# Substitutions in a minibinder directed at RlpA

The target was RlpA, a probable bacterial endolytic peptidoglycan transglycosylase, or possibly one domain of it. Its binding site combined aromatic and aliphatic side chains, exposed backbone and charged loops.

Target sequence: MIRLLLLPLLLSAPVVAESRLLRVVDGAASWYGPGFYGRRTASGETLRQGTMTAAHRTLPFGTRVRVTNLTNGKTVVVRINDRGPHRQHRVIDLAQGAATELKMISDGEVPVRLEVLP

Starting sequence of the 93-residue minibinder: MTYEEKMKKLLKKYLKALEKAIDKYSGEKKKEYKKVLKEEKKKGKDRLKEAKDFKLSKKGFLEQLENAFLAAVGADPDLEKFFDEFEEKYLKE

Here is the predicted structure of the unmutated complex.
């Protein structure tokens, strides 16, 4: 009886768990330097200095991600338009505009939380 | 030591150490990595200007140099180990 009653709670929990499983990742972020501008991203867009875009290894292009810099609590929303990072401990590489808003330019790499937005 | 002297010294040490790390490879990978290294050496003044303009820390500067190299050659676990060891040795903090 208790196991069967918990099945309805698991259905509710799967909705919450699915959101957390698919939507929140912690890791390191870096950013593209000026030497990358003018190159085409993997989505075919030209990388520009002020864009609020990012590289991710697997998220579909166009996916919106909230990025929180865990050292200072600042957040930005980016659109995935590229592939990478190449270093395994990183979860995202940011365009310079996003990195500027996160106040991470000088540090080069910071711990972040990614929240995938609907 | 001035900021500019510090970053120039760090760049020189980085490029020299990276060249030694590349010398441990063989075959086509070594040739490819040396070609990319040659291109990165040509960009040295531009990299120093970036560091100054963005007020990069030593770590921030190294991250940008490493990102540029890896973007050109792709993922390589041995290079990742080299970059981690270099940062540990030369950032001192």
């Amino acid at each position: 009886m208790i196991r069967l009653l918990l099945l309805p709670l698991l259905l509710s929990a799967p909705v919450v768990a699915e959101s957390r499983l698919l939507r929140v990742v912690d890791g390191a972020a870096s950013w593209y330097g000026p030497g990358f501008y003018g190159r085409r991203t993997a989505s075919g867009e030209t990388l520009r200095q002020g864009t609020m875009t990012a590289a991710h290894r697997t998220l579909p292009f166009g996916t919106r991600v909230r990025v929180t810099n865990l050292t200072n609590g600042k957040t930005v929303v980016v659109r995935i338009n590229d592939r990478g990072p190449h270093r395994q401990h990183r979860v995202i590489d940011l365009a310079q505009g996003a990195a500027t808003e996160l106040k991470m330019i000088s540090d080069g790499e910071v711990p972040v939380r990614l929240e995938v937005l609907p | 030591m001035t900021y500019e002297e510090k970053m120039k010294k760090l760049l020189k040490k980085y490029l020299k150490a990276l060249e030694k790390a590349i010398d441990k490879y063989s075959g086509e990978k070594k040739k490819e990595y040396k070609k990319v290294l040659k291109e990165e050496k040509k960009k040295g003044k531009d990299r120093l200007k970036e560091a100054k303009d963005f007020k990069l820390s030593k770590k921030g500067f190294l991250e940008q140099l490493e990102n540029a190299f890896l973007a050109a050659v792709g993922a390589d676990p041995d290079l990742e180990k080299f970059f981690d060891e270099f940062e540990e040795k030369y950032l001192k903090e």

The binder's second helix and the following loop lay against target Trp31, Pro34, Ile105 and Ser106. Its third helix ran from target Glu109 past Arg90 to Phe36, and its fourth faced target Arg87 and Gln88.

Every structure and effect reported here came from computational prediction, not from measurement. Each mutant was made from, and compared with, the best design up to that point, called the reference.

## 1. Glu63His

The substitution Glu63His, in the binder's third helix, was predicted to be beneficial. The glutamate had formed salt bridges with target Arg87 and Arg90, but it also lay close to the negative charge of target Glu109. Histidine rested against Glu109 and hydrogen-bonded to Arg90. Elsewhere, binder Asn67 gained a hydrogen bond to the target Trp31 backbone, and binder Glu80 paired with Arg87. Relief of charge repulsion probably helped to outweigh the lost salt bridges. This mutant became the reference.

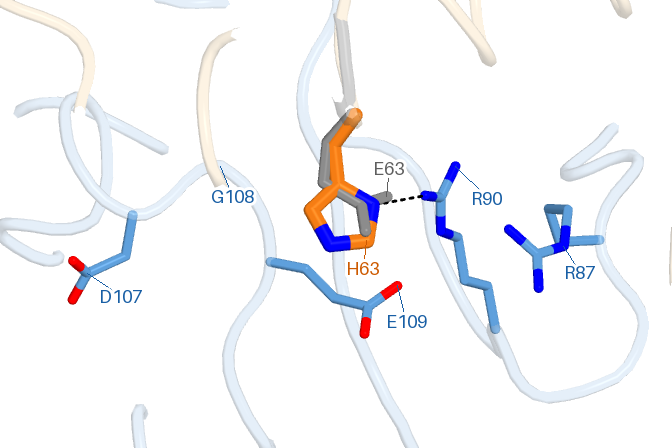
Glu63His is shown near target Arg87, Arg90 and Glu109, with the old side chain gray, the new one orange and target residues blue. Here and below, any dashes link polar atoms that lie close in one sampled model; only those that persist from model to model count as bonds in the text.

## 2. Glu80Asp

With Glu80Asp, in the fourth helix, the modelled interaction got stronger. Aspartate preserved the salt bridge to target Arg87 and the hydrogen bond to the target Gln88 backbone, while its packing shifted from Arg87 to Gln88. Binder Ala75 also came into contact with target His86. The same charge on a shorter side chain may have let the binder settle closer to this loop. Asp80 was carried forward with His63.

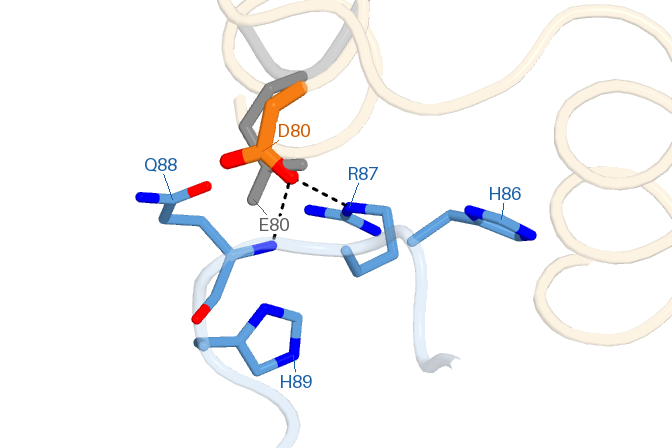
Glu80Asp is shown beside target His86, Arg87, Gln88 and His89.

## 3. Gly60Arg and Asp80Trp

The double mutant Gly60Arg and Asp80Trp ranked far lower and was discarded. Binder Gly60, in the third helix, had made a backbone-to-backbone hydrogen bond with target Asp107, while Asp80 had engaged target Arg87 and Gln88. The mutant could not be placed reliably on the target, so its contacts were unknown. Arginine may have been too bulky where the backbones met, and tryptophan could not form a salt bridge, but their effects were not separated.

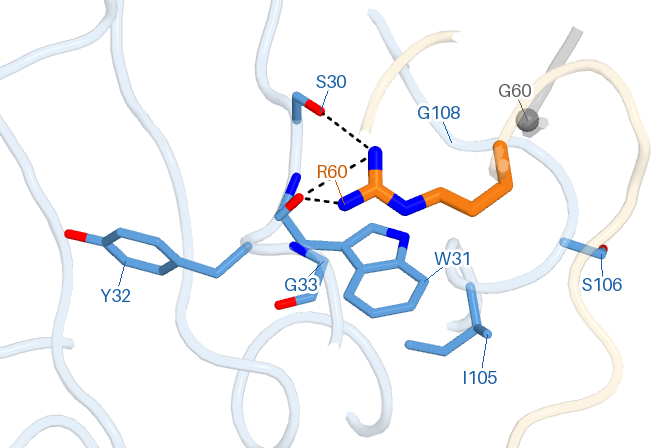
Gly60Arg is shown among target residues including Trp31, Ile105, Ser106 and Gly108.

## 4. Phe83Gln

Phe83Gln, in the fourth helix, weakened the modelled interaction and was not kept. The phenyl ring had lain against target Arg87, whereas glutamine hardly reached it. Binder Asp80 shifted toward Arg87 and lost its contacts with target Gln88, and binder Lys59 lost a hydrogen bond to the target Glu109 backbone. Although charged, arginine offers methylene groups and a flat face for packing, which a nonpolar neighbor probably suited better.

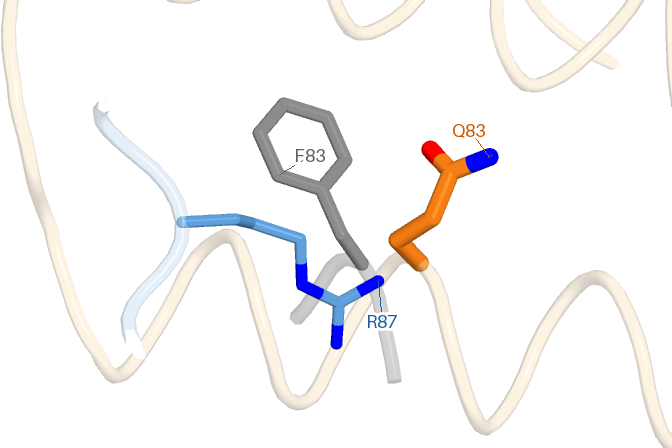
Phe83Gln is shown next to target Arg87.

## 5. Ala71Ser

Ala71Ser, in the third helix, was predicted to be neutral, and the reference stood. Serine touched target Phe36 as alanine had, suggesting that there was room for a hydroxyl group. Binder Lys59 again lost its bond to the target Glu109 backbone, this time without an evident penalty.

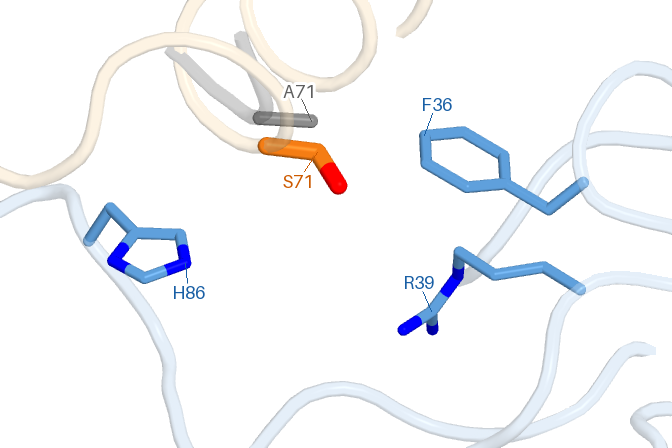
Ala71Ser is shown with target Phe36, Arg39 and His86.

## 6. Glu50Gln and Leu70Gln

Combining Glu50Gln in the second helix with Leu70Gln in the third gave a mutant that ranked lower. Both positions kept their target partners, Pro34 for residue 50 and His86 and Arg87 for residue 70. However, binder Glu66 lost its salt bridge to target Arg90, and binder Lys59 and Asn67 lost hydrogen bonds to the target backbone. A polar amide may have replaced leucine poorly and unsettled the third helix, although a cost at position 50 could not be excluded. Neither substitution was retained.

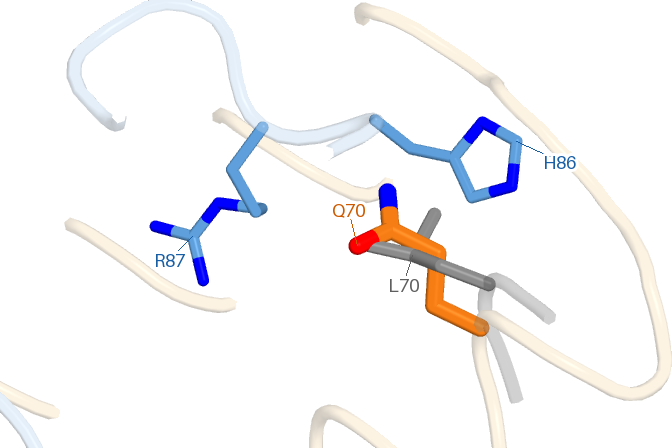
Leu70Gln is shown beside target His86 and Arg87.

## 7. Asn67Asp and Asp80Thr

The modelled interaction got much weaker with Asn67Asp and Asp80Thr, and both were dropped. From the third helix, Asn67 had hydrogen-bonded to target Ser30, Arg90 and the Trp31 backbone. Aspartate, which lacks the amide's hydrogen-bond donor, made only a salt bridge with Arg90. Threonine at position 80 merely grazed target Arg87, giving up the salt bridge and the contacts with target Gln88. Binder Glu66, Leu70 and Phe83 also lost contacts. Disruption at either position, or both, could have explained the decline.

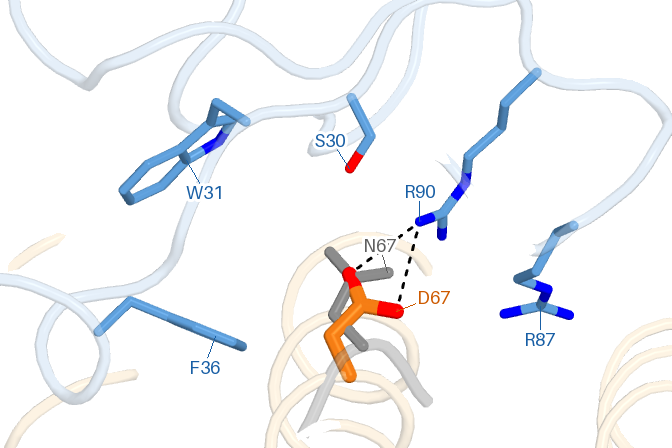
Asn67Asp is shown with target Ser30, Trp31, Phe36, Arg87 and Arg90.

## 8. Gln64Glu

Gln64Glu, in the third helix, was predicted to be deleterious. Glutamine had rested on target Trp31 and hydrogen-bonded to the backbone of Trp31 and Gly33. Glutamate only lay against Gly33, and binder Asn67 lost its own bond to Trp31. Because the two side chains are nearly identical in shape, the likely cause was chemical: a carboxylate cannot donate hydrogen bonds and is costly to remove from water. Gln64 stayed.

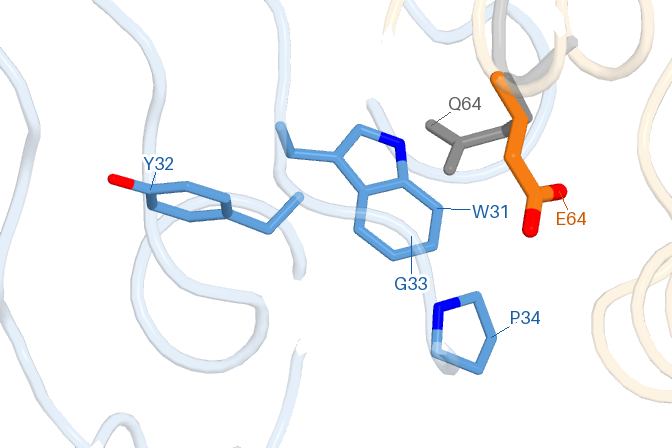
Gln64Glu is shown against target Trp31, Tyr32, Gly33 and Pro34.

## 9. Glu87Tyr

Glu87Tyr, in the binder's fourth helix, left the ranking about the same and was not adopted. A salt bridge with target Arg87 gave way to a glancing contact, accompanied by packing shifts at binder His63, Glu66 and Asp80. The bridge may have been dispensable because binder Asp80 and Asp84 already paired with that arginine.

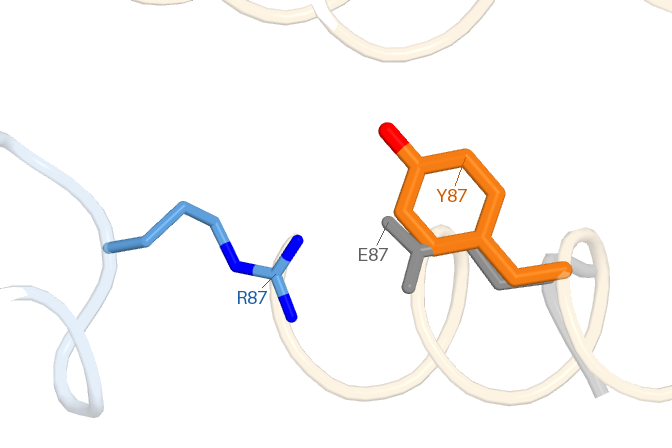
Binder substitution Glu87Tyr is shown near target Arg87.

## 10. Leu56His and Asn67Trp

Leu56His, in the loop before the third helix, together with Asn67Trp, ranked lower. Histidine exchanged leucine's nonpolar contact with target Ile105 for contact with target Trp31 and hydrogen bonds to the Ile105 and Ser106 backbone. Tryptophan gave up asparagine's hydrogen bonds, instead meeting target Tyr32 and Phe36 and bonding to target Asp93. Binder Lys55, Gln64 and Ala71 all lost contacts. The new interactions apparently did not repay those displaced, although neither substitution could be blamed alone. The reference was unchanged.

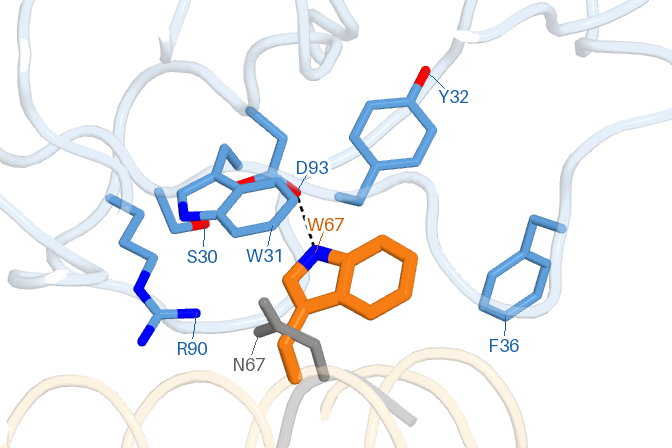
Asn67Trp is shown among target residues including Tyr32, Phe36, Arg90 and Asp93.

## 11. Phe83Trp

Phe83Trp made the modelled interaction weaker and was set aside. Tryptophan lay against target Arg87 just as phenylalanine had, and binder Asp80 gained packing with the same residue, so the contacts did not explain the result. The larger ring may simply have fitted less comfortably.

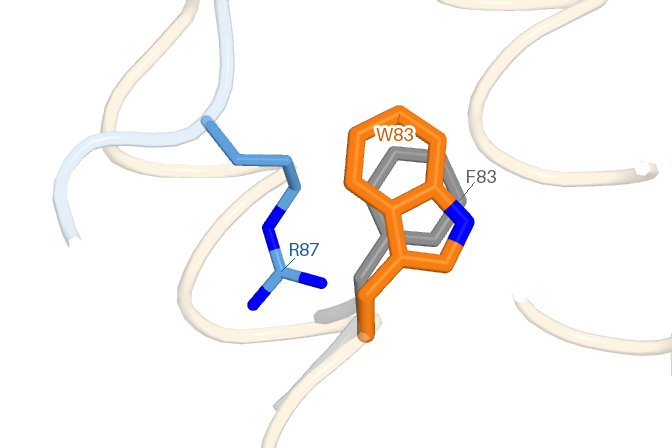
Phe83Trp is shown next to target Arg87.

## 12. Lys89Glu

The charge reversal Lys89Glu, in the binder's fourth helix, was predicted to be neutral. Neither side chain made lasting contact with the target, which probably explained the indifference to charge. Lysine was retained.

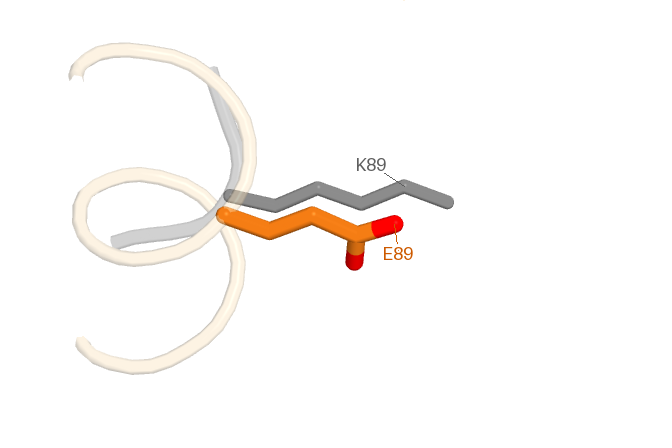
Lys89Glu is shown with no target residue near enough to be drawn.

## 13. Leu56Ala

The mutant Leu56Ala ranked lower and was not carried forward. Alanine no longer reached target Ile105 and only brushed target Ser106. Nearby, binder Phe54 lost contact with target Gln96, and binder Lys55 and Lys59 lost hydrogen bonds to target Ser106 and Glu109, respectively. Leucine's nonpolar bulk probably both covered Ile105 and positioned the binder loop, a reading compatible with mutant 10.

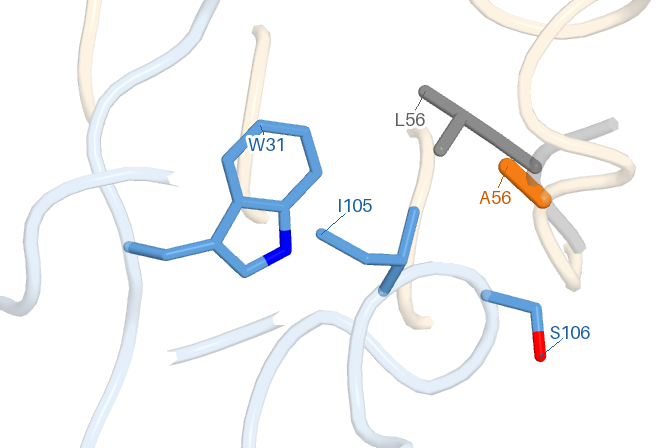
Leu56Ala is shown with target Trp31, Ile105 and Ser106.

## 14. Ala75Glu

The modelled interaction was essentially unchanged by Ala75Glu, in the loop after the third helix. Both residues touched target His86, and the added carboxylate formed no salt bridge. The position appeared tolerant, and alanine remained in the reference.

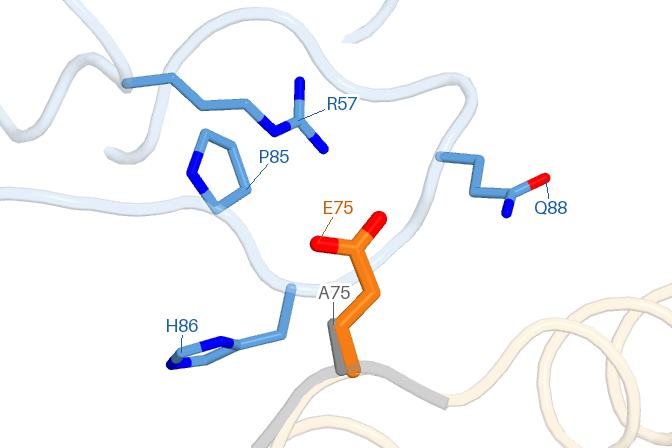
Ala75Glu is shown near target Arg57, Pro85, His86 and Gln88.

## 15. His63Val and Phe83Leu

His63Val together with Phe83Leu ranked far higher, and this mutant became the reference. In the preceding reference, His63 had touched and hydrogen-bonded to target Glu109. Valine sat against target Gly108 instead, and binder Lys59 traded its bond to the Glu109 backbone for packing and a salt bridge with that residue. Leu83 maintained the contact with target Arg87.

The compact valine may have freed Glu109 to pair with Lys59, while leucine may have supplied nonpolar surface that glutamine lacked, without tryptophan's bulk. Neither was tested alone, so the gain belonged to the pair.

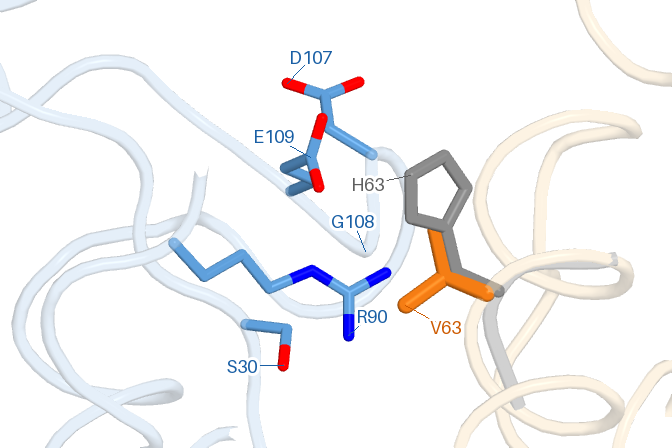
His63Val is shown with target Ser30, Arg90, Asp107, Gly108 and Glu109.

## 16. Ala71Asn

Ala71Asn ranked about level with the new reference and was not adopted. Like alanine and serine, asparagine touched target Phe36, again suggesting tolerance of modest polar side chains. Binder Lys43 came near the like-charged target Arg39, with no apparent net cost.

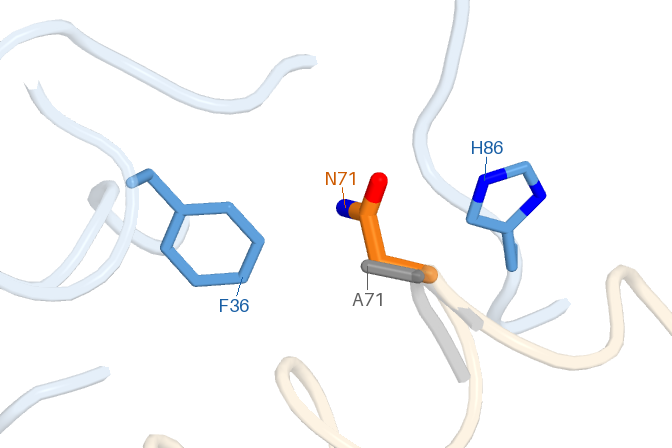
Ala71Asn is shown beside target Phe36 and His86.

## The resulting design and the target's preferences

Mutant 15 was the best design overall. It differed from the start by Glu63Val, Glu80Asp and Phe83Leu, ranked far higher, and had a confidently predicted interface.

Final sequence: MTYEEKMKKLLKKYLKALEKAIDKYSGEKKKEYKKVLKEEKKKGKDRLKEAKDFKLSKKGFLVQLENAFLAAVGADPDLDKFLDEFEEKYLKE

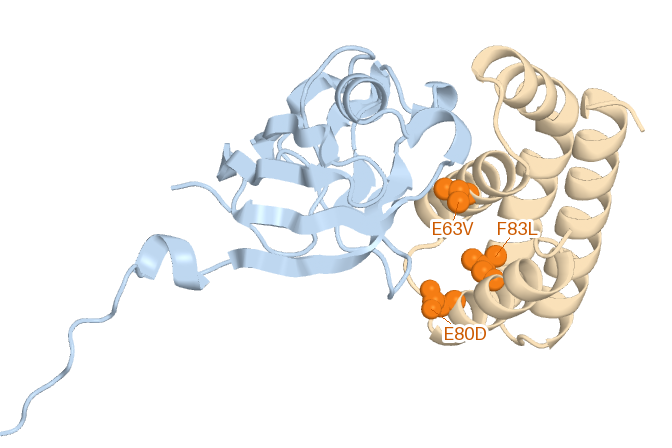
The final complex is shown with the target pale blue, the binder pale orange and the side chains that differ from the start as orange spheres.

The predictions favored a binder that covered target Trp31 and Ile105 with large nonpolar residues, Phe54 and Leu56, while the backbone of binder Lys55, Ser57 and Gly60 bonded to target Ser106 and Asp107. They favored neutral amides at binder positions 64 and 67, facing the target backbone around Trp31. Near target Glu109, the best combination was a compact, uncharged residue at 63 with lysine at 59. Target Arg87 was best served by a short acid at 80 and moderately sized nonpolar side chains at 70 and 83, with binder Glu66 and Asp84 adding salt bridges.

Binder positions 71, 75, 87 and 89 tolerated the substitutions tried. The predictions disfavored an acid at 63 or 64, alanine at 56, and glutamine or tryptophan at 83. On the less certain evidence of double mutants, they also argued against adding bulk at 60, replacing the amide at 67, making 70 polar or removing the charge at 80.